The target was the nucleotide exchange factor GrpE from Phytoplasma, possibly a single domain of it. Its site spanned strands carrying histidine and hydrophobic side chains, nearby loops and a helical edge. All structures and binding effects were computed, not measured.

Target: MNKLKLQLEQQKKEFDEQILKNQAELINFKKRSKQQNIQDVKYASMNFIGDLLMPLEQLEKVLEYSTDNELLKKYLSGFRMIQQQIQNVLQTEGVEEIKALDKIFDPALHHAIETISDRKKPNKTNLKVLQKGYLYKEKILRPAMVQVNEWSDENGKN

Starting antibody Fv: VH: QVQLQQSGPEDVKPGASVKISCKASGYSITSGFYFWNWVKQSPGKGLEWLAHIFSSEITNYNPSLKSRATLTVDKSSSTVYLELRSLTSEDSSVYYCARTDTRGGSFGMDYWGQGTTVTVSS VL: DIVMTQTPSSLPVSLGDQASISCRSSQSLSKSNVQSYLEWYLQKPGQSPKLLIYKVSNRASGVPDRFSGSGSGTDFTLKISRVEAEDLGIYYCFQYHVGRSTFGAGTKLELK

Numbering ran sequentially along each chain. Initially, heavy-chain F33 lay against target G50, L141 and R142, while both chains converged on target H111 to I113. Each variant was compared with the reference, the best design up to that point.

## Variant 1

Light-chain Y37V was likely a wash, and the reference stayed. In CDR-L1, the tyrosine had hydrogen-bonded to the target P107 backbone and rested against target H111. The shorter valine made no lasting contact, and light-chain V34 and Q35 also lost some of theirs. These interactions appeared dispensable here.

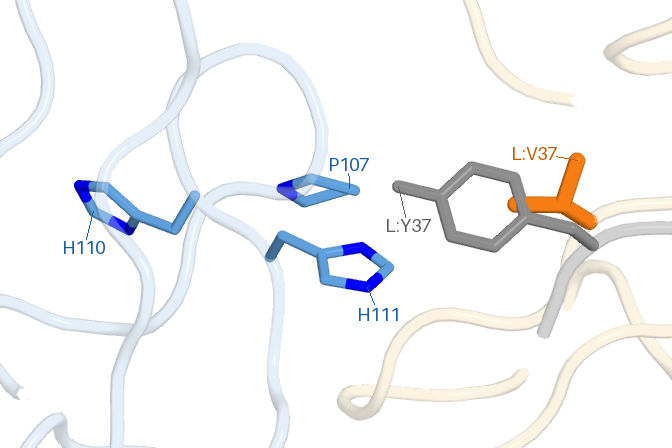
Light-chain Y37V near target P107, H110 and H111, with the old side chain gray, the new one orange and target residues blue. Throughout, dashed lines are the polar contacts of just the one model drawn; only those that persist from model to model count as bonds in the text.

## Variant 2

Per the model, light-chain Y37F probably left affinity about unchanged, and it was not kept. Without the hydroxyl, the bond to target P107 vanished, and the ring only grazed target H111. As with valine, losing that bond seemed to cost little.

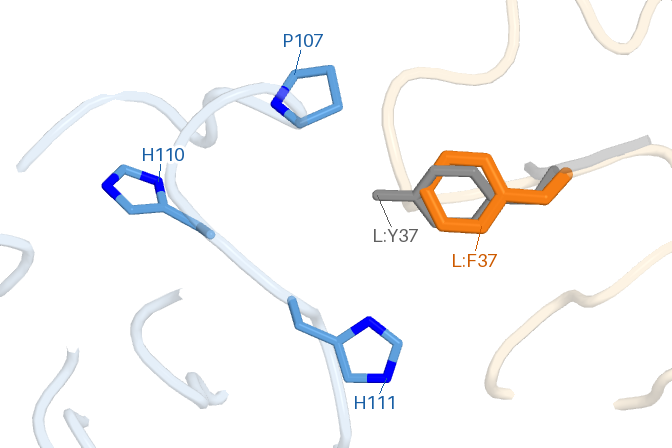
Light-chain Y37F near target P107, H110 and H111.

## Variant 3

The interface with heavy-chain D101N was predicted to be better, making this the reference. Neither residue kept a persistent target contact from this CDR-H3 position, so contacts did not explain the gain. Removing a negative charge may have helped the loop's shape or electrostatics.

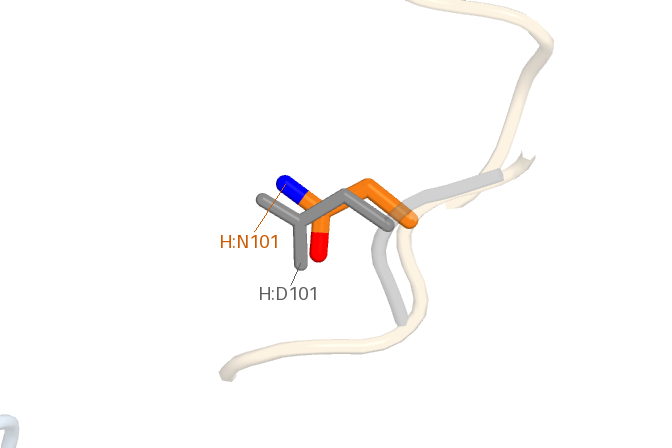
Heavy-chain D101N, with no target residue near enough to draw.

## Variant 4

The variant with heavy-chain T30W/R103E and light-chain Y96M probably bound far less strongly and was dropped. It could not be placed reliably on the target. Previously, heavy-chain R103 had formed a salt bridge with target D51, T30 had brushed target M54, and light-chain Y96 had hydrogen-bonded to target H111 and the A112 backbone. Glutamate facing aspartate could have been repulsive, though no substitution was isolated.

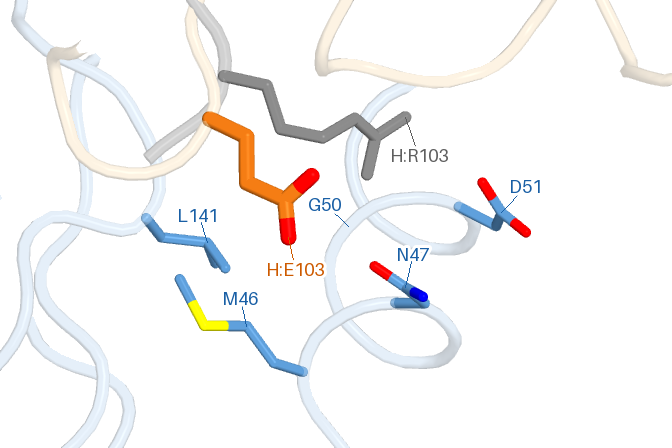
Heavy-chain R103E near target M46, N47, G50, D51 and L141.

## Variant 5

Once heavy-chain S56G/T102I and light-chain Q35N were made, the binder was expected to grip more tightly, and it became the reference. Heavy-chain I102 covered target P143 and M145 as threonine had, but was plausibly a better match for these nonpolar partners. Heavy-chain position 56 had no stable contact either way. The shorter light-chain N35 kept target F105 but gave up hydrogen bonds to H111 and A112.

Elsewhere, heavy-chain F35 gained contact with target I113 and M145, and heavy-chain F54 with target Q131. Better packing may have outweighed the lost bonds, but credit belonged to the set.

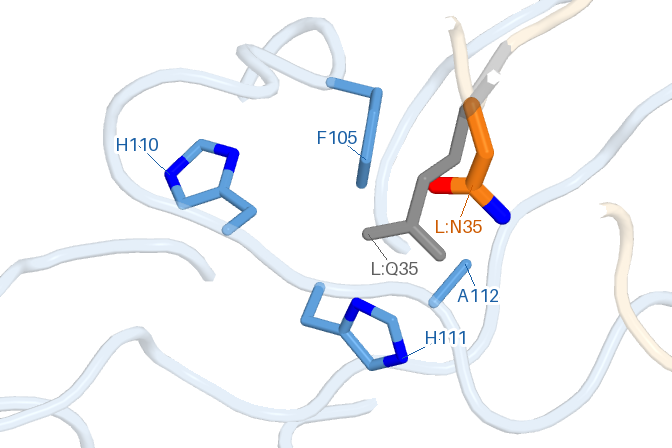
Light-chain Q35N near target F105, H110, H111 and A112.

## Variant 6

The binder with heavy-chain F54H/R103W/G105M was a weaker predicted hit and was set aside. Heavy-chain W103 traded the salt bridge with target D51 for contact with M46, N47, G50 and L141. Heavy-chain H54 hydrogen-bonded to target Q131 but left I113, and M105 reached target I140 and P143. Meanwhile, heavy-chain G32 lost its backbone bond to target Q131, and I102 lost target P143. The new contacts apparently did not repay those displaced.

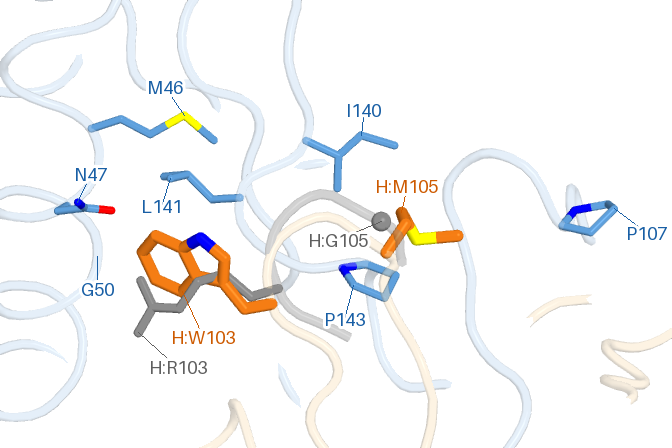
Heavy-chain R103W/G105M near target M46, N47, G50, P107, I140, L141 and P143.

## Variant 7

Heavy-chain F33S with light-chain N35P/Y96K was likely a large setback and was discarded. No dependable binding arrangement emerged. Serine removed the ring that had lain against target G50 and R142, and lysine replaced a tyrosine bonded to target H111. Proline may also have distorted CDR-L1 beside target F105. Any of these could have contributed.

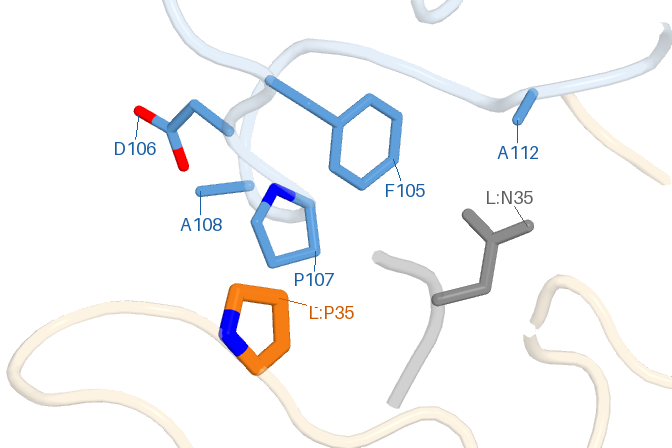
Light-chain N35P, with the variant overlaid on the earlier design's pose, near target F105, D106, P107, A108 and A112.

## Variant 8

Per the model, heavy-chain F33S/G104I with light-chain V34M probably lowered affinity sharply, so the reference stood. Its placement was again uncertain. Besides removing the same ring, it put a branched side chain where heavy-chain G104 had bonded backbone to backbone with target L141, possibly straining CDR-H3. Methionine also lengthened the light-chain side chain that had touched target V148 and E150.

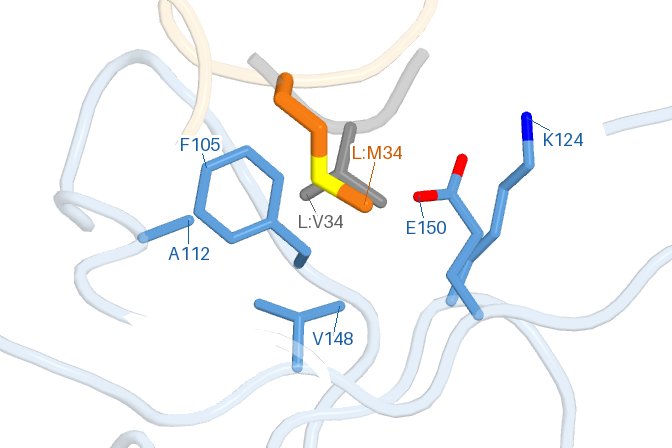
Light-chain V34M near target F105, A112, K124, V148 and E150.

## Variant 9

The interface with heavy-chain N101D/I102T and light-chain H97N was predicted to be worse, and it was not adopted. This reversed two retained substitutions. Heavy-chain T102 kept target M145 but lost P143, and heavy-chain F35 slipped off M145. Heavy-chain 101 and light-chain 97 had no consistent contacts before or after. The result fitted the earlier gains without separating their causes.

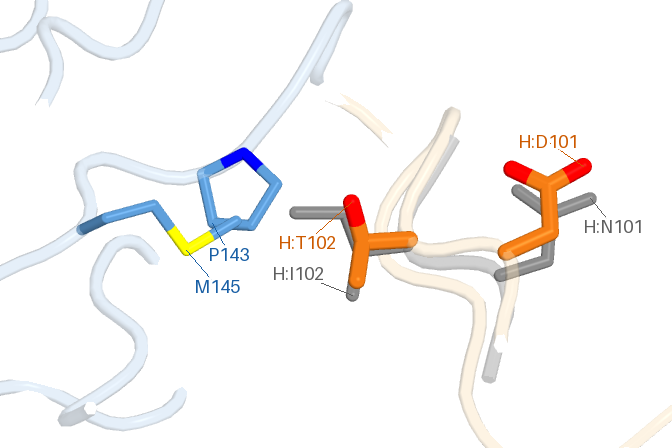
Heavy-chain N101D/I102T near target P143 and M145.

## Variant 10

The heavy-chain I102A/R103D/G104E variant probably bound much less strongly and was rejected. Its position on the target was unresolved. Alanine shrank the cover over target P143 and M145, aspartate reversed the charge facing target D51, and glutamate replaced the glycine beside target L141. Two added acids near D51 were plausibly unfavorable.

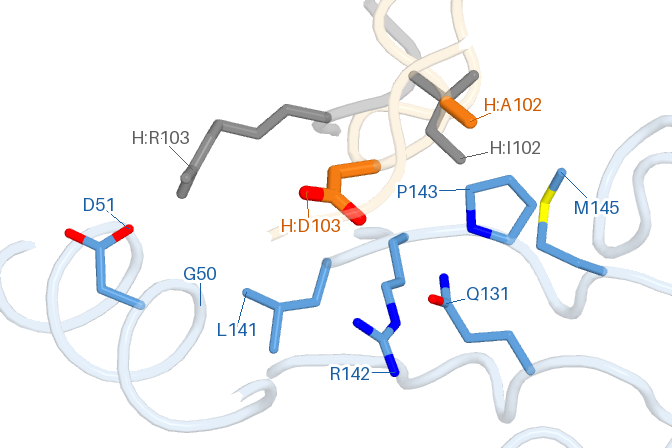
Heavy-chain I102A/R103D, with the variant overlaid on the earlier design's pose, near target G50, D51, Q131, L141, R142, P143 and M145.

## Variant 11

With heavy-chain F33I/I102F/F107Q, the binder was expected to grip far more loosely, and the reference remained. Heavy-chain I33 retained target R142 but lost G50, while F102 exchanged target P143 for H111. Heavy-chain Q107 no longer contacted target H111, and F35 left target M145. Positions 33 and 102 stayed hydrophobic, suggesting that shape mattered too.

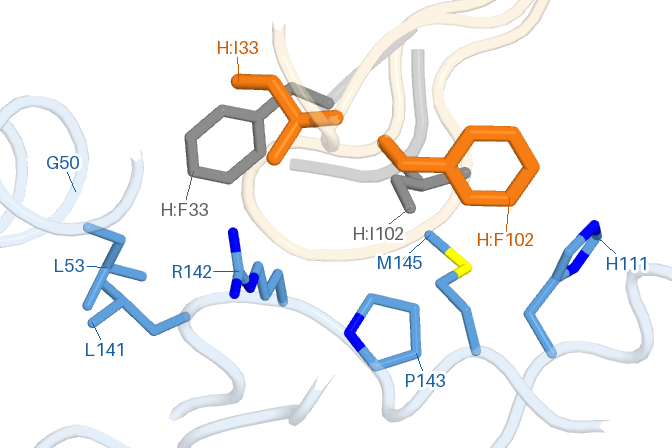
Heavy-chain F33I/I102F near target G50, L53, H111, L141, R142, P143 and M145.

## Variant 12

The binder with light-chain S32G was a comparable predicted hit and was not carried forward. Serine had only skimmed target E150, whereas glycine made a backbone hydrogen bond to target K124. Light-chain N35 shifted from target F105 to A112. CDR-L1 seemed to swap contacts without net benefit.

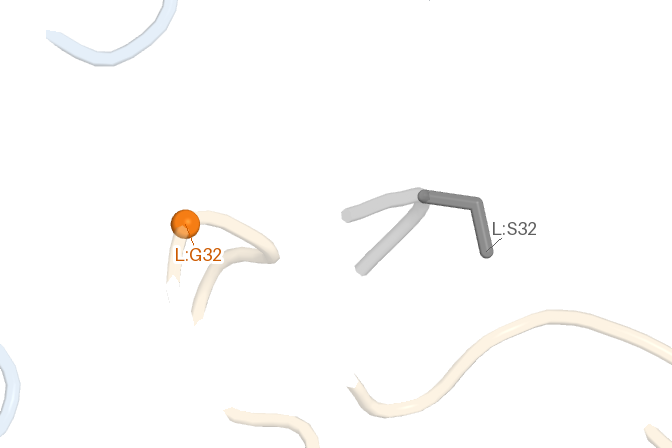
Light-chain S32G, with the old binder overlaid on the new pose and no target residue near enough to draw.

## Variant 13

Heavy-chain F35Y/I58K/F107L was likely an improvement and became the reference. In CDR-H1, Y35 preserved the ring's contacts with target H111, I113 and M145 and added a hydrogen bond to H111. In CDR-H2, K58 exchanged nonpolar contact with target I113 and L130 for a salt bridge to E114.

Heavy-chain L107 lost contact with target H111, and light-chain Y96 lost its bond to it. However, heavy-chain I102 now reached that histidine, and R103 gained a bond to the target N47 backbone. The new polar pairings plausibly helped, though none was tested alone.

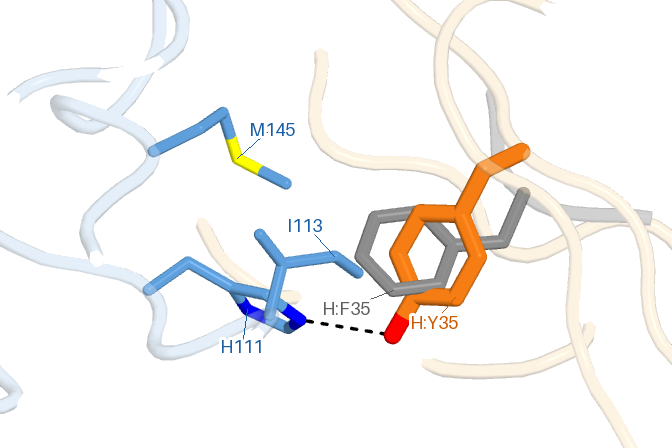
Heavy-chain F35Y near target H111, I113 and M145.

## Variant 14

Per the model, heavy-chain F33M/G104M with light-chain Y37N probably reduced affinity greatly, and it was not retained. Heavy-chain M33 kept target G50 and R142 and added L53, while M104 kept the bond to target L141 and added M46. Light-chain N37 lost the tyrosine's bonds to the target P107 and H110 backbones, and heavy-chain S106 lost its bond to target H111. Since light-chain Y37 had been replaceable earlier, these contacts did not clearly explain so large a drop.

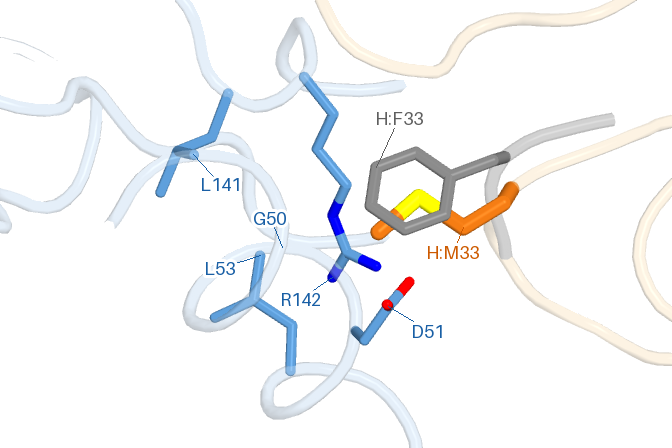
Heavy-chain F33M near target G50, D51, L53, L141 and R142.

## What the predictions favored

Variant 13 was best overall, with a confidently modelled interface and far better predicted binding than the start. It carried heavy-chain F35Y/S56G/I58K/D101N/T102I/F107L and light-chain Q35N.

Final design: VH: QVQLQQSGPEDVKPGASVKISCKASGYSITSGFYYWNWVKQSPGKGLEWLAHIFSGEKTNYNPSLKSRATLTVDKSSSTVYLELRSLTSEDSSVYYCARTNIRGGSLGMDYWGQGTTVTVSS VL: DIVMTQTPSSLPVSLGDQASISCRSSQSLSKSNVNSYLEWYLQKPGQSPKLLIYKVSNRASGVPDRFSGSGSGTDFTLKISRVEAEDLGIYYCFQYHVGRSTFGAGTKLELK

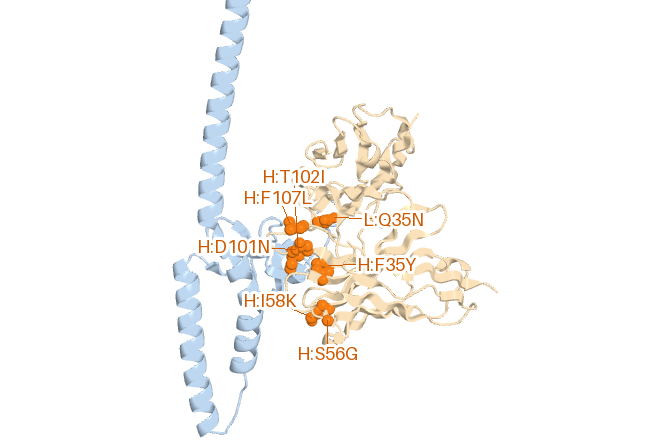
The final complex, with the target pale blue, the binder pale orange and side chains that differ from the start as orange spheres.

The predictions favored a hydrophobic core over target I113, P143 and M145, supplied by heavy-chain Y35, F54 and I102, with the tyrosine also hydrogen-bonding to H111. Around it, they favored positive heavy-chain side chains facing target acids: R103 at D51 and K58 at E114. Neutral asparagine was preferred to aspartate at heavy-chain 101, while light-chain 32 and 37 tolerated single substitutions.

They also favored keeping heavy-chain F33 flat against target G50 and R142, and a small G104 beside the L141 backbone. Every variant altering heavy-chain 33, 103 or 104 fared worse, although always alongside other substitutions. The changes to avoid appeared to be removing that ring, placing acids opposite target D51 and adding bulk at heavy-chain 103 to 105.